# Fitting a minibinder to an RNase H-like protein from Sesamum

The binder covered a largely helical surface on a reverse transcriptase RNase H-like domain-containing protein from Sesamum. Leucines, a proline and an exposed tyrosine lay between a cluster of charged side chains on one side and a pair of loops on the other. All structures and binding effects described here were computed, with no experimental measurement behind them.

Target sequence: MQRVHELKQVCNNLPKLAIPQDEDELVVYTDANDYRWAAVLMKKTTTGEEPCRYTGGLFTEQQAQMWHINEKEFFAVWKAFKKWPLFLLAKEFTLKVDNTNVKVFLKNKLESKIEKTCIIRWQAECQYYCYNIVVIKSHENVLADFLTRDGGI

Starting 93-residue minibinder: DEDEENEEEVEEIEEDFKTGDFPYKERLRKALQLVERILKQQDDLYEEMEYLSKEERNEEYEELAERYEPKRRFIFRLRDFAIDSFKEYLKSQ

The binder met this surface with its second and third helices. Each trial altered the current lead, initially the starting design, and was compared with it. Mutations are always in the binder.

## Around the target's Y128

Trial 1 changed F to N at position 76, and the modelled interaction became much weaker. F76, on helix 3, had rested against the target's Q127 and Y128, whereas the variant could not be placed reliably on the target. A small, polar asparagine probably could not replace the broad nonpolar face of the ring.

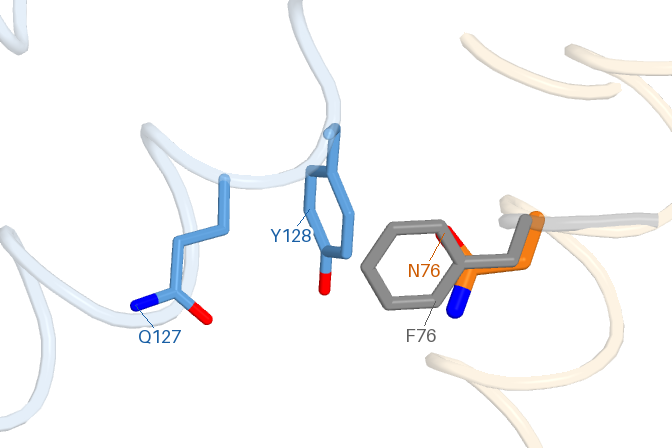
F to N at position 76 beside Q127 and Y128, with the old side chain gray, the new one orange and target residues blue. Dashes in these pictures mark polar contacts in a single prediction; a bond that most other predictions lack is treated as absent in the text.

Trial 2 combined L to I at position 32 with F to E at position 76, and the result was expected to be a far weaker binder. L32, on helix 2, had nestled against the target's L86 and L89. No dependable complex emerged to show the new contacts. Isoleucine branches closer to the backbone and glutamate puts a charge in place of a ring, so either could have disturbed the packing.

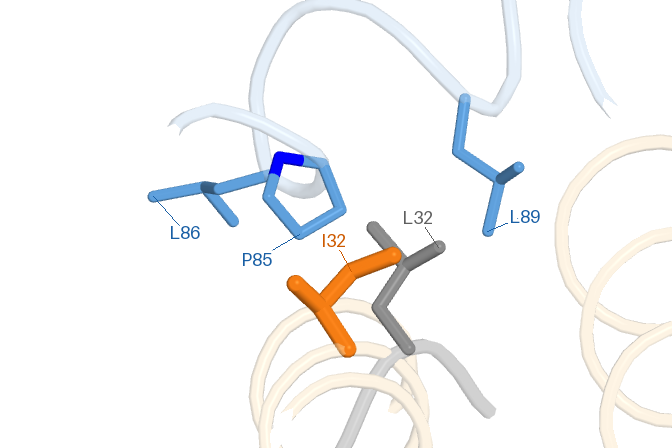
L to I at position 32, with the target's P85, L86 and L89.

In trial 3, K to Y at position 25, Y to L at position 68 and R to N at position 79 greatly weakened the modelled interaction. K25 had only grazed the target's D22, but Y68 had hydrogen-bonded to E125, and R79 had lain against L89 while bonding to the backbone of Y128. The variant's placement was uncertain. Leucine has no hydroxyl and asparagine lacks arginine's reach, though neither loss was tested alone.

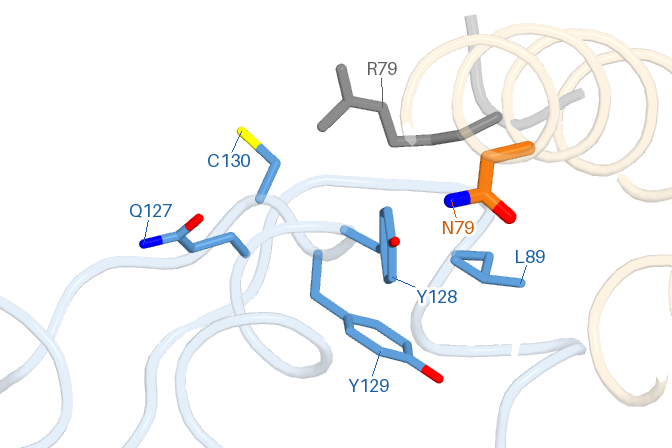
R to N at position 79, with the target's L89 and Q127 through C130.

Trial 4 paired Y to H at position 68 with I to F at position 75, giving a much weaker predicted binder. The position of the variant on the target was unresolved. Histidine may have been too short for the bond to the target's E125, or phenylalanine too bulky where I75 had fitted against Y128.

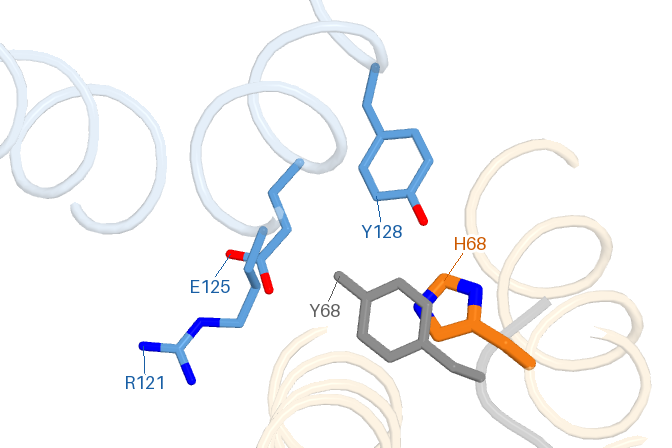
Y to H at position 68, near the target's R121, E125 and Y128.

## Beside the target's K82 and R121

Trial 5 made L to A at position 28, D to R at position 43 and R to N at position 79, and the modelled interaction weakened sharply. L28 had merely brushed the target's A90, while D43 had formed salt bridges with K82 and R121. No trustworthy pose was found. Facing those positive residues with arginine plausibly caused repulsion, but the shortening of R79 was an equally available explanation.

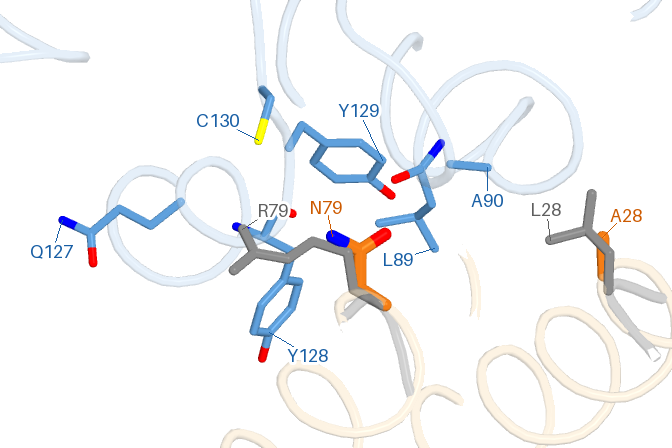
R to N at position 79 and L to A at position 28, overlaid on the lead's pose near the target's L89, A90 and Y128.

With Y to E at position 46, trial 6 was expected to be a much weaker binder. Y46, on helix 2, had packed against the target's C118 and R121. Glutamate might seem a natural partner for that arginine, yet the variant found no convincing fit, suggesting that the ring's surface mattered more than a complementary charge.

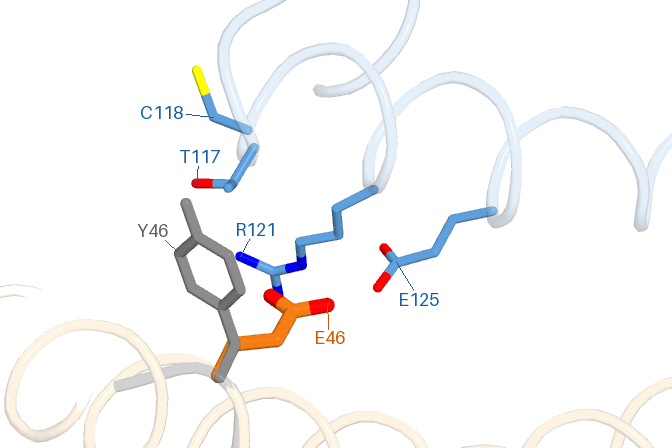
Y to E at position 46, overlaid on the lead's pose by the target's T117, C118, R121 and E125.

Trial 7 changed D to E at position 43, and the modelled interaction got far weaker. The charge was preserved, but the complex could no longer be predicted with confidence. An extra methylene may have carried the carboxylate out of register with the target's K82 and R121, or toward the like-charged E125. Even a conservative mutation can upset the geometry of a salt bridge.

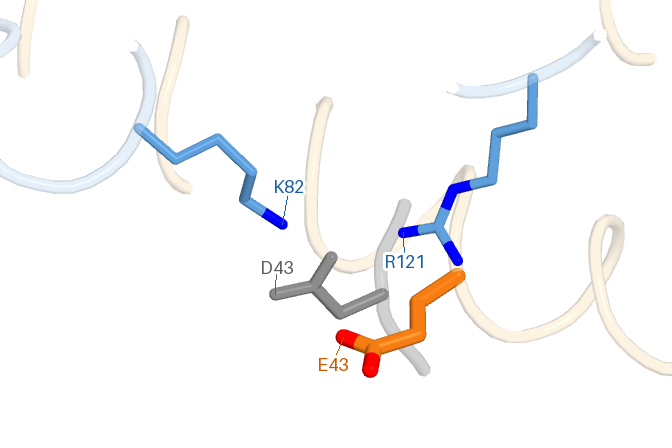
D to E at position 43, facing the target's K82 and R121.

Y to R at position 46, in trial 8, also gave a much weaker predicted binder, with no settled placement. Arginine removed the ring and would have brought a positive charge near the target's R121. Since both charges had fared poorly, the loss of aromatic packing was the simplest shared explanation.

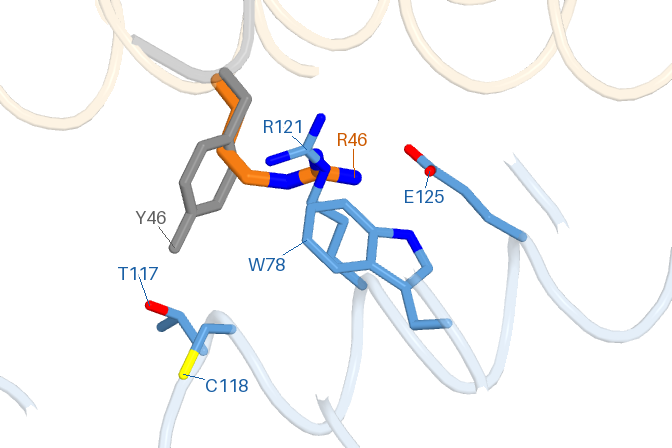
Y to R at position 46, overlaid on the lead's pose among the target's W78, T117, C118, R121 and E125.

## Along the binder's third helix

Trial 9 joined F to Y at position 76 with R to Q at position 79, and the modelled interaction fell off steeply. The variant's contacts could not be established. Tyrosine kept a ring for the target's Q127 and Y128 but added a hydroxyl to accommodate, while glutamine may have fallen short of the Y128 backbone.

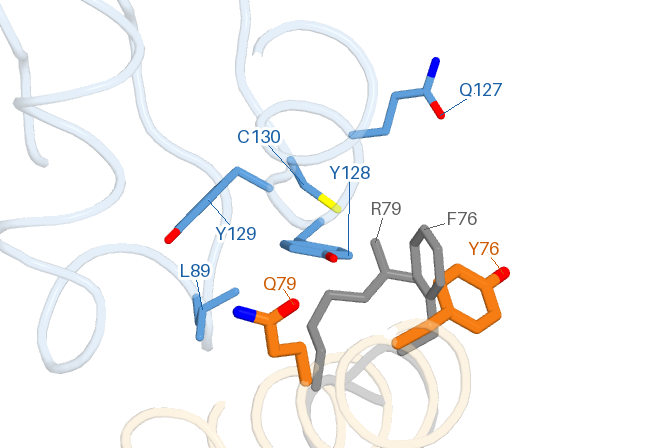
R to Q at position 79 and F to Y at position 76, overlaid on the lead's pose near the target's L89, Q127 and Y128.

Trial 10 changed L to M at position 90, and the variant was expected to be a stronger binder. L90, near the end of helix 3, had made no consistent contact, whereas M90 lay against the target's loop residues D22 and E23. The binder's F86 also gained contact with A90. Methionine's longer, flexible chain probably reached a surface that leucine could not. This design became the current lead.

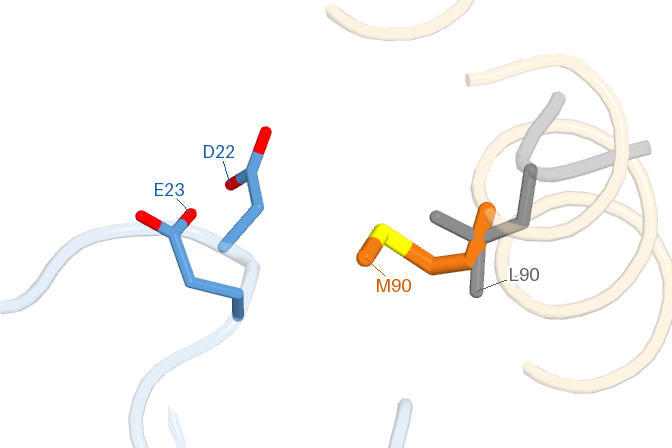
L to M at position 90, next to the target's D22 and E23.

## Across the target's nonpolar patch

In trial 11, L to F at position 39, R to K at position 72 and F to L at position 76 made the modelled interaction weaker. F39 kept leucine's contact with the target's Y128 and added K82 and P85, and the binder's L32 also reached P85. However, K72 touched only Y128, giving up arginine's packing on A124 and its hydrogen bonds to Q127 and the A124 backbone. L76 lost Q127, and the binder's F86 slipped off A90. The losses on helix 3 apparently outweighed the new packing.

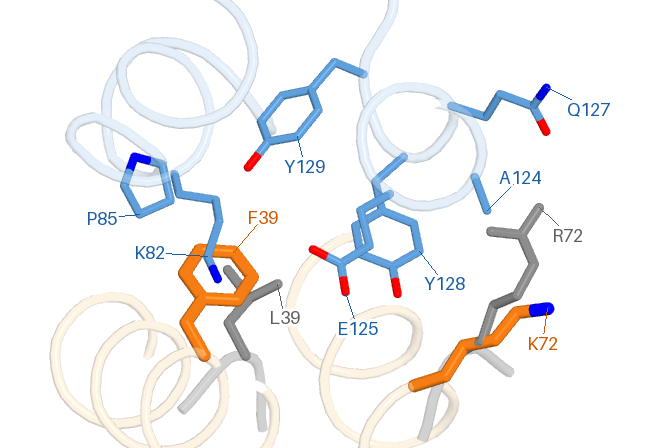
L to F at position 39 and R to K at position 72, with the target's K82, P85, A124, Q127 and Y128.

Trial 12 introduced E to I at position 36, Y to R at position 61 and R to K at position 79, yielding a far weaker predicted binder. E36 had leaned on the target's P85, and Y61 had scarcely met T117. With no reliable pose, the cause remained open, although lysine's retained charge was no guarantee that it could reproduce R79's bond to the Y128 backbone.

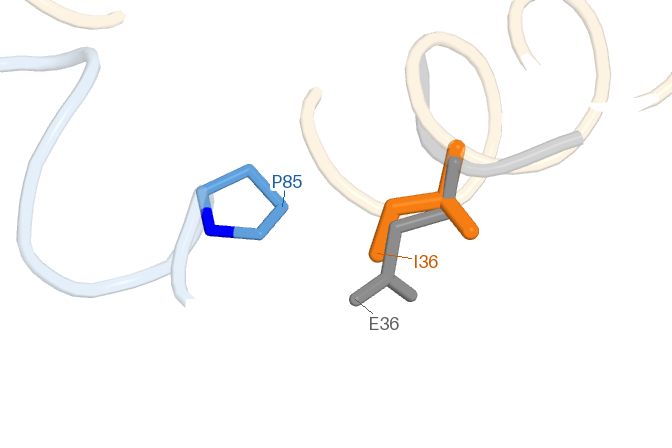
E to I at position 36, overlaid on the lead's pose beside the target's P85.

After L to F at position 32 and A to L at position 82, the modelled interaction in trial 13 was much weaker. F32 touched the target's P85 and L86 but lost L89, and the binder's L82, like the alanine before it, only skimmed the surface. Elsewhere, the binder's F86 lost K91, while Y46 gained a hydrogen bond to T117 and Y68 packed on E125. The larger side chains may have shifted the helices, but these contacts did not fully explain so large a drop.

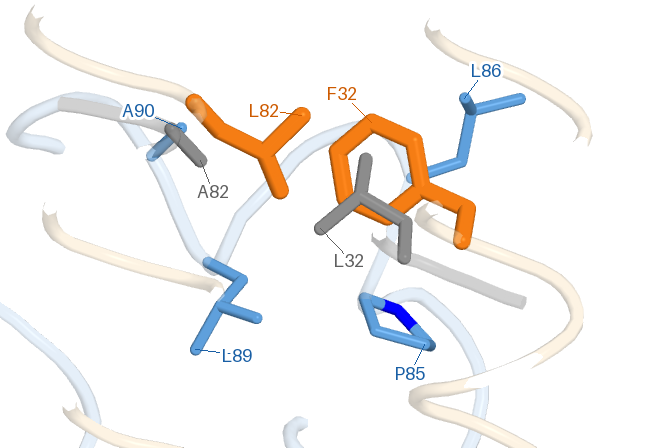
L to F at position 32 and A to L at position 82, with the target's P85, L86, L89 and A90.

Trial 14, with R to M at position 79 and I to V at position 83, was expected to be a much weaker binder. Its binding arrangement was uncertain. Methionine's side chain could not donate a hydrogen bond to the target's Y128 backbone, and valine offered less surface than I83 had presented to A90.

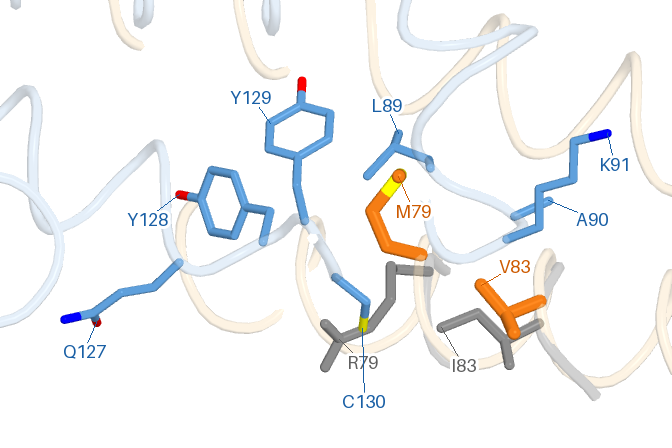
R to M at position 79 and I to V at position 83, overlaid on the lead's pose near the target's L89, A90, K91 and Y128.

## The flanks of the interface

Trial 15 brought together L to A at position 52, I to Q at position 83 and F to Y at position 86, and the modelled interaction got stronger. Position 52 had no steady target contact before or after. Q83 stayed against the target's A90 and added a hydrogen bond to the L89 backbone. Y86 kept the packing on K91 and traded that on D22 and A90 for a hydrogen bond to the D22 backbone, while the binder's A82 settled on A90. Exposed loop backbone plausibly suited these polar groups, though no mutation could be credited alone. All three entered the current lead.

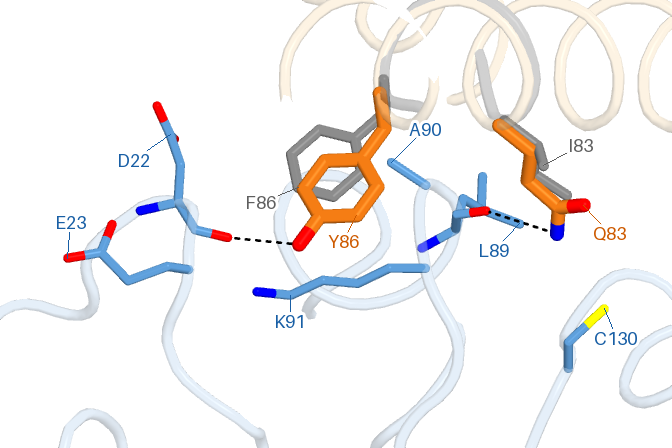
F to Y at position 86 and I to Q at position 83, with the target's D22, L89, A90 and K91.

Trial 16 combined L to F at position 39 with Y to W at position 46, producing what was expected to be a stronger binder. F39 added the target's K82 to its contact with Y128. Where Y46 had packed only on R121 in the current lead, W46 spread across T117, I120 and R121 and hydrogen-bonded to E125, as its broad ring and NH group allow. The binder's Y68 switched its bond from E125 to Y128, S53 bonded to T117, and L32 reached P85. Meanwhile, E36 left P85 and Q83 lost its backbone bond.

Both mutations were kept, with their separate contributions unknown. F39 had also appeared in trial 11, showing that a mutation from a weaker predicted design can be worth retrying in different company.

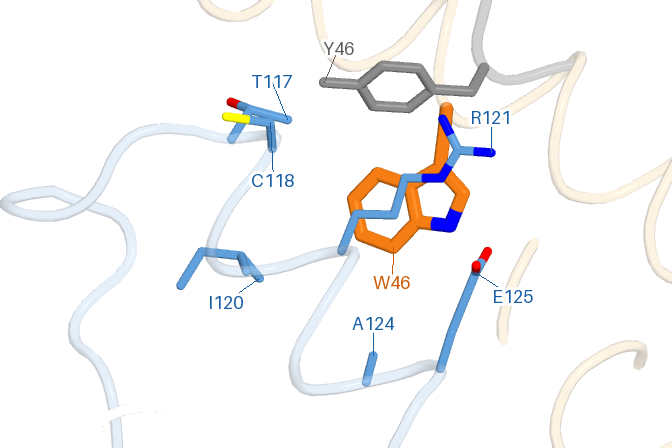
Y to W at position 46, among the target's T117, I120, R121 and E125.

## What this target wants

The best design overall came from trial 16 and was expected to be a far stronger binder than the start. It carried F39, W46, A52, Q83, Y86 and M90.

Final sequence: DEDEENEEEVEEIEEDFKTGDFPYKERLRKALQLVERIFKQQDDLWEEMEYASKEERNEEYEELAERYEPKRRFIFRLRDFAQDSYKEYMKSQ

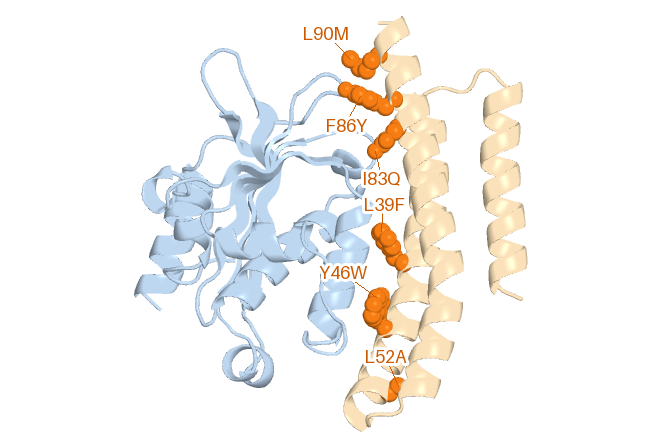
The whole final complex, with the target pale blue, the binder pale orange and side chains that differ from the start as orange spheres.

The predictions favored enclosing the target's Y128 with the binder's F39, I75 and F76, supported by hydrogen bonds from Q42, Y68 and R79, with R72 bonding to neighbouring A124 and Q127. Aliphatic L32 and V35 covered the target's leucine patch. Beside the target's R121, the models preferred a short acid at position 43 and a large aromatic at 46. At the loops, they favored a flexible methionine at 90 and, as part of a combination, glutamine at 83 and tyrosine at 86.

The clearest things to avoid, judged from single mutations, were a charge at position 46, a longer acid at 43 and a small polar residue at 76. Every design that replaced L32, Y68, R72, I75 or R79 was also predicted to bind more weakly, although those mutations always came with others.